The target is the phosphocarrier protein HPr from Eubacteriales, with this sequence: MKEFSVTVNSATGLHARPASQLVSEASKFKSDIKLNKGDVSVNGKSIMGVLGLGVLTGDTIRITAEGTDEHEAVNALEALFEAGL

The starting antibody Fv has a heavy chain (HC) and a light chain (LC), each numbered sequentially: VH: DVQLQESGPSLVKPSQTLSLTCSVTGDSIAAQFWSWIRKFPGNRLEYMGYVFDPDLLPYNPSLKSRISITRDTSKNQYYLDLNSVTTEDTATYYCANLLLNYWGQGTLVTVSA VL: DIVLTQSPATLSVTPGNSVSLSCRASQSEYSEHHWYQQKSHESPRLLIKAQTQPPSGIPSRFSGSGSGTDFTLSINSVETEDFGMYFCQQYYNGLLTFGGGTKLEIK

The two are predicted to dock like this:
């Protein structure tokens, strides 16, 4: 299992379009991907899950990937947040 | 703060297209995913579909051939079109966001000859 | 596809007593499980999200529990305003699925 924490910089948090971008990228990988905010964990490939997590600008979330492509998944998702997500 | 209101006909004849409008206030429709849900006589709820981007239209497979959900961001409205209705489409129709924490009041549509 | 089976279909209760409503999923999913209340002539209202989390404004007598395939909504000390329909809901594989509902009525 690989993981990283990130502070969300997107002006809308993980709403609508940023949420769609995250879900689309996560869905490219076979790994089980989860987003964690406090005690709540959601499927990172589920648009309803990601939206329901209620991530705002400035919130810190922990993202986990577990599977055969877990390194690639973490690298791609981390790059997505570095690019301004 | 966010409010949804359904509008459209209350009576539709079989074989016609049922067309409904949802007007949204208090938020831009570009900011969320928006859905249609219906409640049949006997209290069964059915998710119909949502609209996000014009290229992503996840519909309930049972309705796939008959349903279209579209939006107009300039009017802050989104729409339901259900083709070729039968009396089995008689239901109360609700607009709601995808998270289902904002619902319209619902509008009863009766399909009758 | 996932099927959500709610039991009982109808639950008669005297106000002041406590009740539990059951929802069983046909498959164990990593998915959020939600509960909705619908009173006569009203729109559905989100009551519990993500198995256990009531939104702001939900009375403390409502609580949710469960995991895997078995989920429960508990109402401590039912009040007359609580009568109506209760639905469970999950999101699975791009599809929102509702249970058939439990009608809570006065005994």

All structures and binding effects reported here come from prediction, not measurement.

The first design carries LC Y91S in CDR-L3, where the tyrosine lies against target Ser46 and Met48. Assuming the binder acquires this mutation, the complex is predicted to be about as stable as before. Serine only grazes the same residues, the pose shifts, and HC Phe33 loses contact with target Leu51. The ring therefore appears dispensable, but removing it brings no gain, and the starting design remains the baseline.

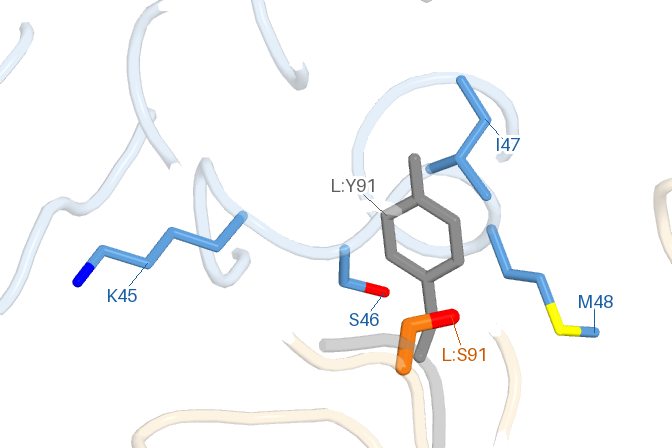
LC Y91S near target Ser46, Ile47 and Met48, with the old binder laid onto the new pose, the old side chain in gray, the new one in orange and target residues in blue. Throughout, dashed lines are the polar contacts of just the one model drawn; some don't hold up in repeat predictions, and the text doesn't count them.

LC Q89R replaces a CDR-L3 glutamine that makes marginal contact with target Met48. If tested, it is expected to come out behind the baseline. The variant cannot be placed on the target with confidence. A long, charged side chain may be hard to accommodate beside the nonpolar methionine.

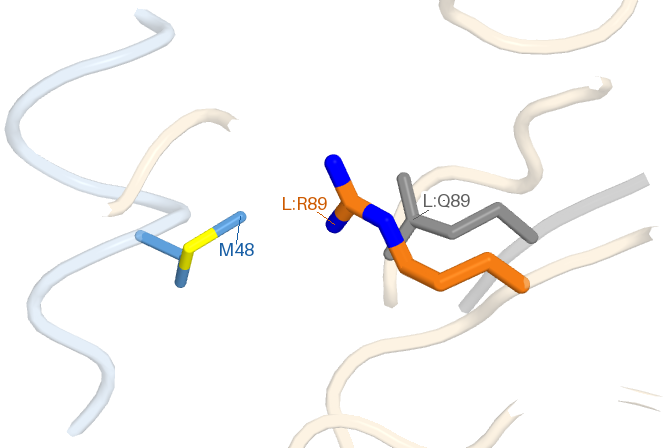
LC Q89R with target Met48.

LC L96W enlarges a CDR-L3 leucine that rests against target Met48. Compared with the baseline, its predicted binding is judged worse. No reliable pose emerges. Tryptophan keeps the position hydrophobic, so the likelier problem is that its rigid rings do not fit the space leucine occupies.

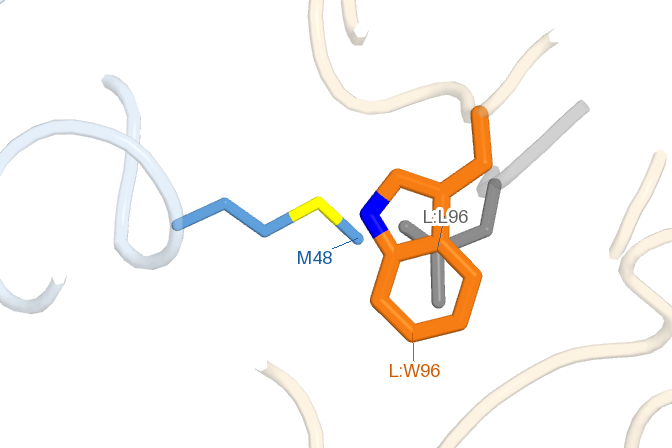
LC L96W with target Met48.

HC Q32Y+F33M alters adjacent CDR-H1 residues. HC Gln32 only brushes target Ala16, whereas HC Phe33 covers a nonpolar patch formed by the helical target residues Ala16, Ile47 and Leu51. The pair probably leaves the binder holding the target less tightly, according to the prediction. The modelled arrangement is uncertain. Losing the flat ring over that patch is a plausible cause, but the two mutations cannot be separated.

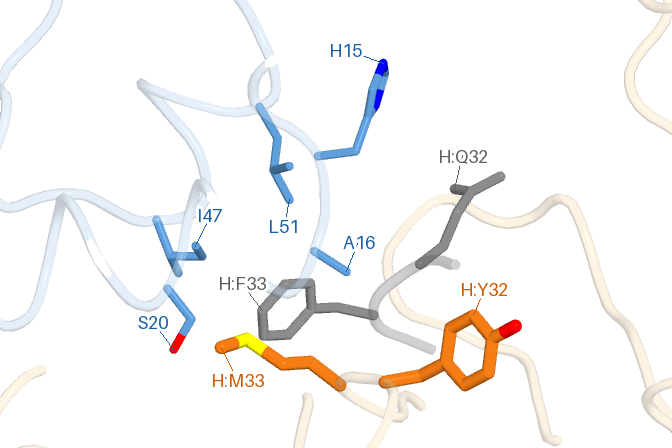
HC Q32Y+F33M near target His15, Ala16, Ile47 and Leu51.

HC Q32L changes only the glutamine at the edge of target Ala16. With this mutation, the complex is expected to be about as stable as the baseline. Leucine makes no persistent contact with the target, suggesting that the glutamine contributes little. The mutation is not retained.

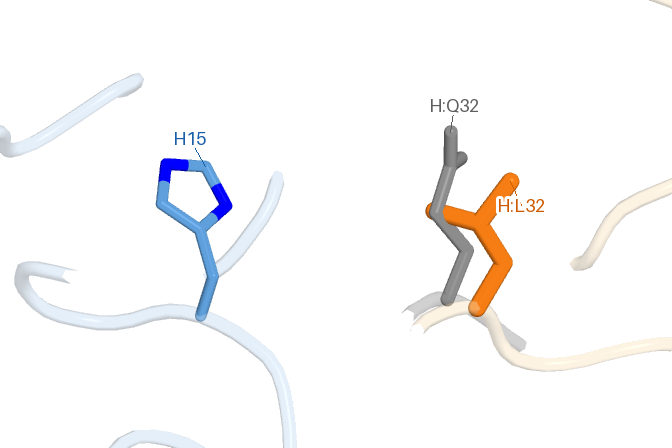
HC Q32L with target His15.

HC F52M + LC Y91H replaces two aromatic residues: HC Phe52 in CDR-H2, which contacts target Ala16 and Ser20, and LC Tyr91, which contacts target Ser46 and Met48. The prediction puts this design behind the baseline. It yields no dependable pose. Because LC position 91 tolerates serine, suspicion falls on the loss of HC Phe52, although histidine could be unfavorable in its own way.

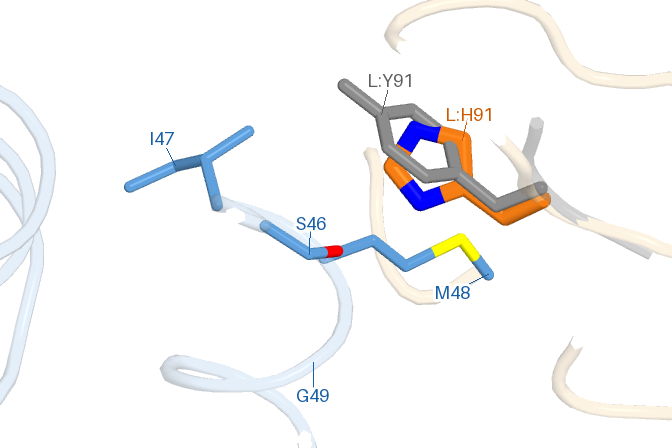
LC Y91H near target Ser46, Ile47 and Met48, with the variant laid onto the earlier design's pose.

HC F52S+L98K again replaces the ring against target Ala16 and Ser20, along with a CDR-H3 leucine that lightly touches target Ile47, Met48 and Leu51. Its computed binding is worse than that of the baseline. The binder's position is unresolved. Serine removes hydrophobic surface and lysine brings a charge toward a nonpolar patch, so either could be responsible.

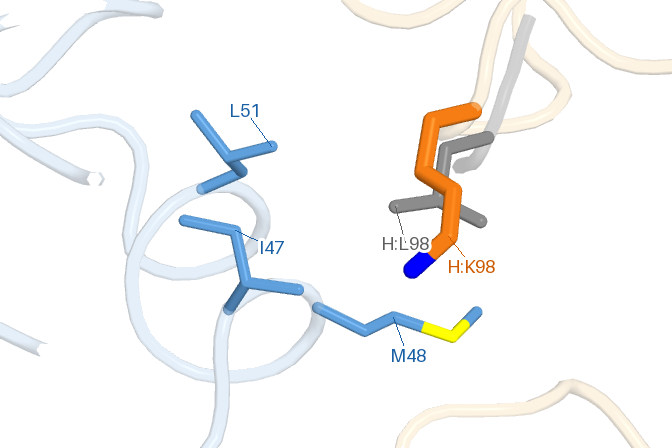
HC L98K near target Ile47, Met48 and Leu51, with the variant laid onto the earlier design's pose.

LC Y91S+G94N combines the replacement of the tyrosine over target Ser46 and Met48 with a mutation at a CDR-L3 glycine that has no consistent target contact. This pair is predicted to make the binder hold the target more tightly. LC Asn94 lies against target Ile47 and hydrogen-bonds to its backbone, while LC Ser91 and LC Gln89 both engage target Met48. Since LC Y91S alone is neutral, the asparagine probably drives the gain by supplying a polar partner for the backbone at the start of a helix. It may still need the room that serine leaves. Both mutations enter the baseline.

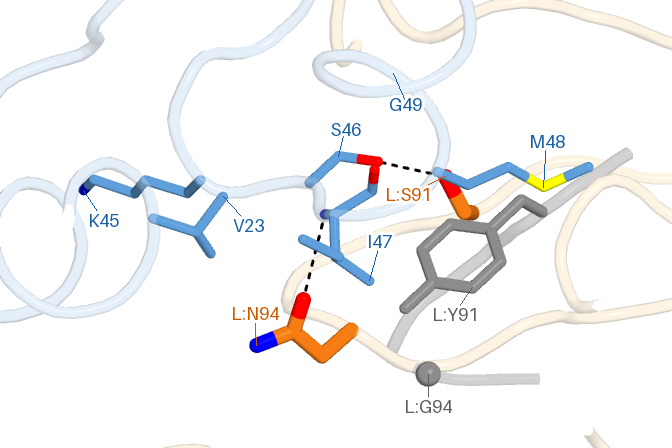
LC Y91S+G94N near target Lys45, Ser46, Ile47 and Met48.

HC F52Y+L98K acts on this new baseline, in which HC Phe52 contacts target Ala16, Arg17 and Ser20, and HC Leu98 contacts target Ile47. Assuming the binder acquires both mutations, the complex is predicted to be far less stable. No trustworthy pose is found. Lysine at HC position 98 recurs from an earlier unfavorable pair, making charge near target Ile47 a suspect, but the added tyrosine hydroxyl cannot be ruled out.

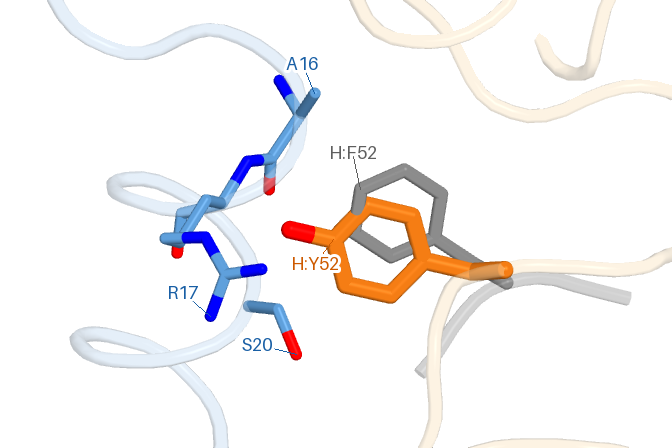
HC F52Y near target Ala16, Arg17 and Ser20.

LC N93T replaces a CDR-L3 asparagine in slight contact with target Lys45. If tested, it is expected to come out far ahead of the baseline. Threonine itself only skims target Ser46, and the main changes occur elsewhere. LC Ser31 in CDR-L1 now meets target Val40 and forms hydrogen bonds with the backbone of target Ser41, including backbone-to-backbone pairing. HC Leu99 and LC Gln89 lose their contacts with target Met48. The branched threonine may shape CDR-L3 so that CDR-L1 settles against the target strand, though this is an inference. The mutation joins the baseline.

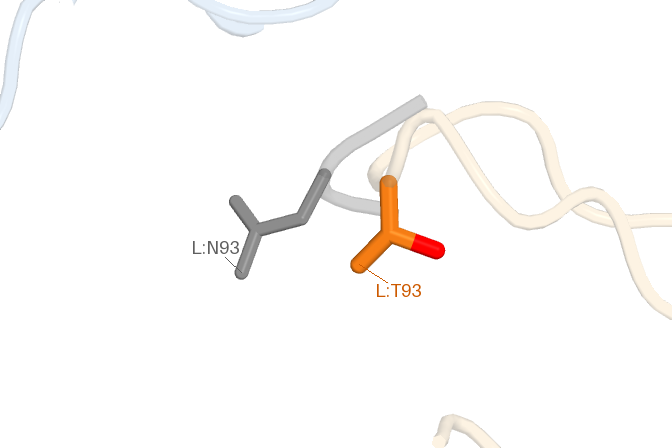
LC N93T, with the old binder laid onto the new pose and no target residue close enough to be drawn.

HC L99F enlarges a CDR-H3 leucine that sits against target Leu51 and Gly52. Set against the baseline, its predicted binding is far worse. Phenylalanine keeps target Leu51 and reaches Met48 in place of Gly52. Meanwhile, LC Tyr30 loses target Val42 and Asn43, and LC Ser31 loses target Val40. The bulkier side chain seems to move the binder enough to loosen CDR-L1 from the strand.

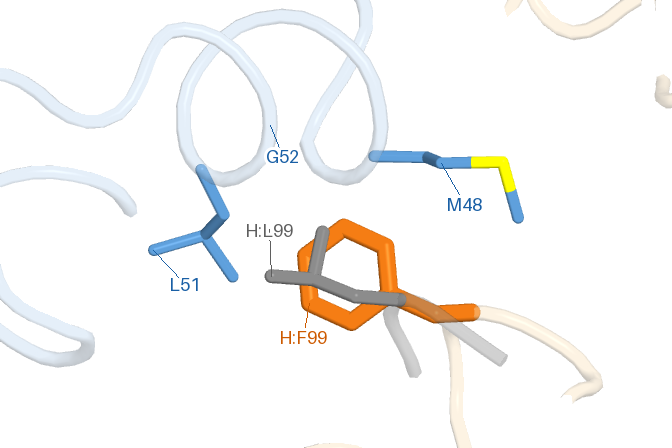
HC L99F near target Met48, Leu51 and Gly52.

LC Y30D replaces the CDR-L1 tyrosine that spans the target strand residues Lys34, Ser41, Val42 and Asn43. In the model, this mutation probably leaves the binder holding the target less tightly. Aspartate retains only a faint contact with target Lys34. Its complementary charge apparently cannot replace the broad surface of the ring.

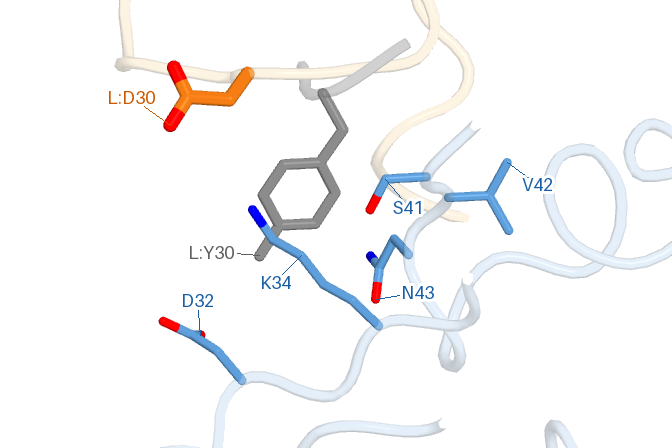
LC Y30D near target Asp32, Lys34, Ser41, Val42 and Asn43.

HC I29V shortens a CDR-H1 residue that has no sustained contact with the target. With this mutation, the complex is predicted to be about as stable as before. Valine also stays clear of the target, as might be expected of a conservative exchange outside the contact surface. The baseline is unchanged.

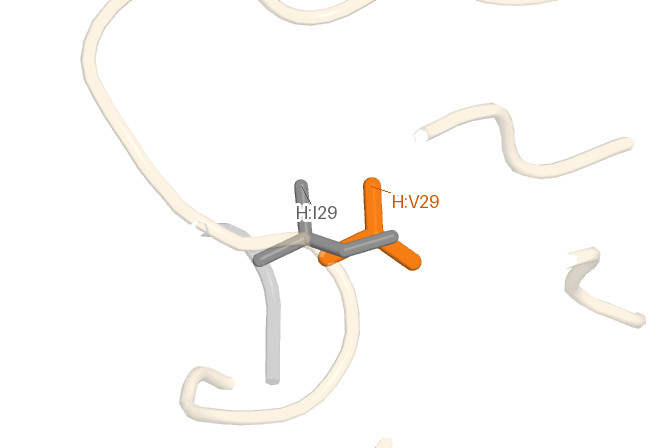
HC I29V, with no target residue close enough to be drawn.

HC F52L changes only the phenylalanine that now rests against target Ala16 and Arg17. It is expected to fall behind the baseline. Leucine gives up both contacts and merely approaches target Ser20. Hydrophobicity alone thus seems insufficient, and the reach and flat face of phenylalanine probably suit this helix. The earlier paired mutations at this position are consistent with that preference but do not establish it.

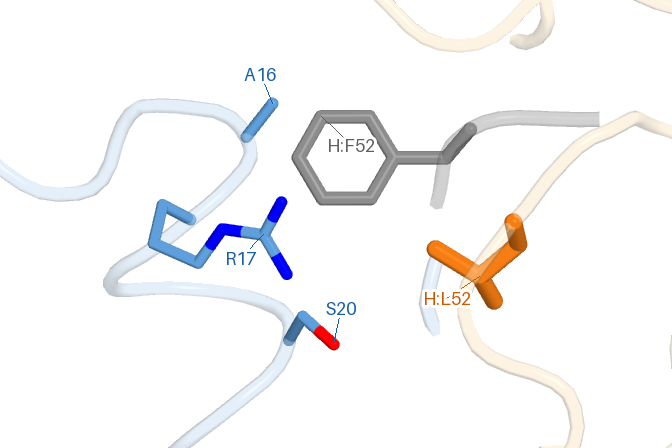
HC F52L near target Ala16, Arg17 and Ser20.

LC Q51A truncates a CDR-L2 glutamine with no regular target contact. Its computed binding is judged worse than that of the baseline. Alanine does not reach the target either, but LC Ser31 loses its packing against target Val40 and Ser41. The glutamine may support CDR-L1 from within the binder, although the target contacts do not show how.

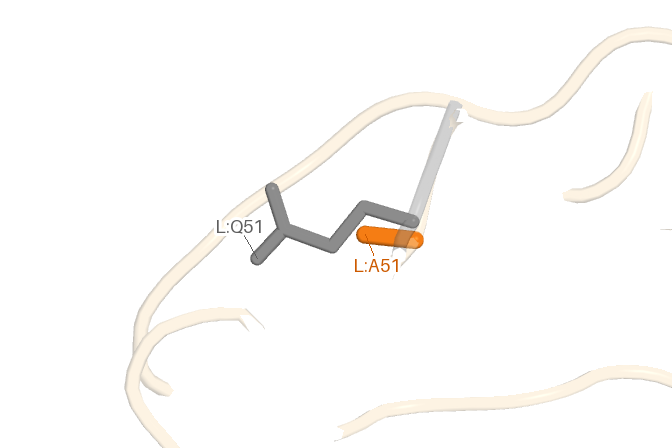
LC Q51A, with no target residue close enough to be drawn.

HC F33N + LC Y30D replaces both the ring over target Ala16, Ile47 and Leu51 and the ring over target Lys34, Ser41, Val42 and Asn43. Together, the mutations are predicted to leave the binder holding the target far less tightly. HC Asn33 contacts target Ala16 and hydrogen-bonds to its backbone and to target Ser20, but no longer covers Ile47 or Leu51. LC Asp30 has no lasting contact, LC Ser31 loses target Val40 and its backbone pairing with Ser41, and HC Leu98 loses target Met48. New contacts from HC Leu57 to target Ile47 and from LC His34 to target Met48 do not compensate. The predicted loss exceeds that of LC Y30D alone, suggesting that hydrogen bonds are a poor substitute for nonpolar packing at HC position 33.

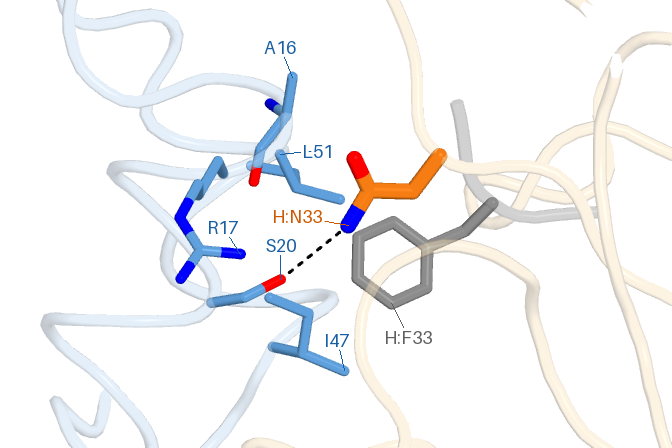
HC F33N near target Ala16, Ser20, Ile47 and Leu51.

HC L98G removes the CDR-H3 side chain that now contacts target Ile47 and Met48. Assuming the binder acquires it, the complex is expected to be about as stable as the baseline. Glycine hardly reaches target Met48, but HC Phe33 and HC Tyr50 move into contact with that residue. LC Ser91 loses target Met48, and LC Asn94 loses a hydrogen bond to the backbone of target Lys45. Neighboring rings appear able to compensate for the missing leucine, so any penalty from lysine here would more likely reflect what it adds. The mutation is not retained.

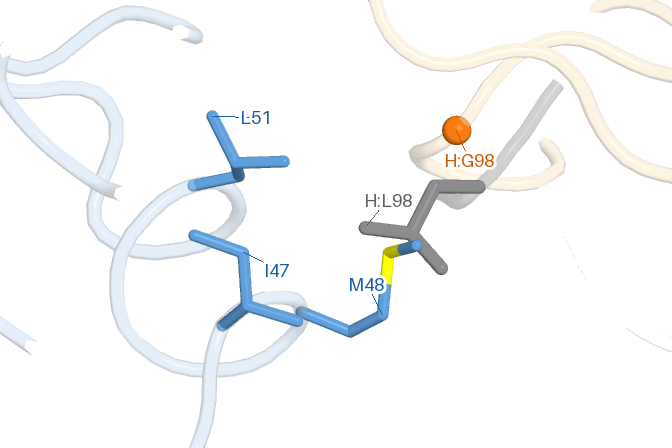
HC L98G near target Ile47, Met48 and Leu51.

HC L99F + LC E32W replaces the leucine against target Leu51 and Gly52, together with a CDR-L1 glutamate that contacts target Val42 and hydrogen-bonds to the backbone of Asn43. If tested, this design is expected to come out far behind the baseline. LC Trp32 contacts target Val42 and Gly52 and hydrogen-bonds to the backbone of Ser41, while LC Tyr30 gains a hydrogen bond to target Lys34. However, HC Phe99 again lies against target Met48 and Leu51, and the same CDR-L1 contacts are lost as with HC L99F alone. That mutation could account for the result. Tryptophan does not rescue it, and its own effect is unknown.

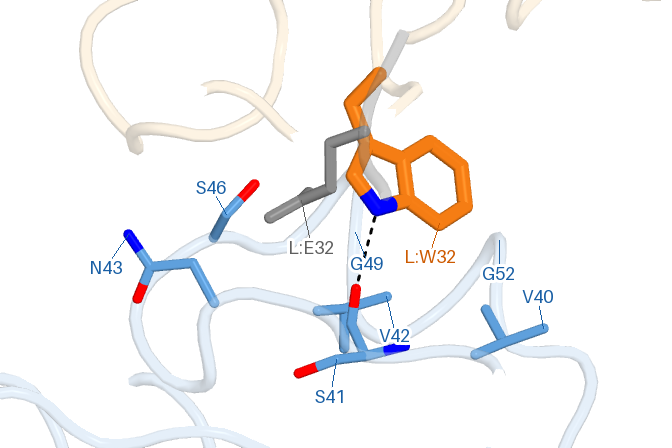
LC E32W near target Ser41, Val42, Asn43 and Gly52.

The best design overall carries LC Y91S+N93T+G94N and an unchanged HC. It is predicted to bind far better than the starting design, with moderate confidence in the modelled interface.

Its sequence is: VH: DVQLQESGPSLVKPSQTLSLTCSVTGDSIAAQFWSWIRKFPGNRLEYMGYVFDPDLLPYNPSLKSRISITRDTSKNQYYLDLNSVTTEDTATYYCANLLLNYWGQGTLVTVSA VL: DIVLTQSPATLSVTPGNSVSLSCRASQSEYSEHHWYQQKSHESPRLLIKAQTQPPSGIPSRFSGSGSGTDFTLSINSVETEDFGMYFCQQSYTNLLTFGGGTKLEIK

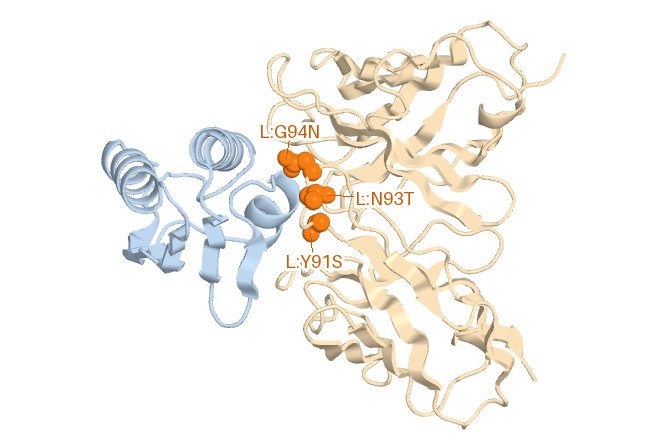
The whole final complex, with the target in pale blue, the binder in pale orange and the side chains that differ from the start as orange spheres.

On the target's helices, the predictions favor hydrophobic side chains of closely matched size. HC Phe33 covers target Ala16, Ile47 and Leu51, and HC Phe52 meets target Ala16 and Arg17. Leucine is preferred to a larger aromatic residue at LC position 96, against target Met48, and at HC position 99, against target Leu51 and Gly52. HC Asp53 forms a salt bridge with target Arg17, though no mutation tests its importance.

Along the target strand and adjoining loop, the predictions favor a broad ring at LC Tyr30, combined with hydrogen bonds to the target backbone. LC Ser31 pairs with target Ser41, LC Glu32 with target Asn43, and LC Asn94 with target Lys45 and Ile47. Serine at LC position 91 accompanies that asparagine, while LC Thr93 and LC Gln51 appear to help indirectly by positioning CDR-L1.

The predictions argue against positive charge near target Ile47 and Met48, extra bulk at LC position 96 or HC position 99, and small polar replacements for LC Tyr30 or HC Phe33. New local contacts appear to be of little value when they come at the cost of CDR-L1's fit against the target strand.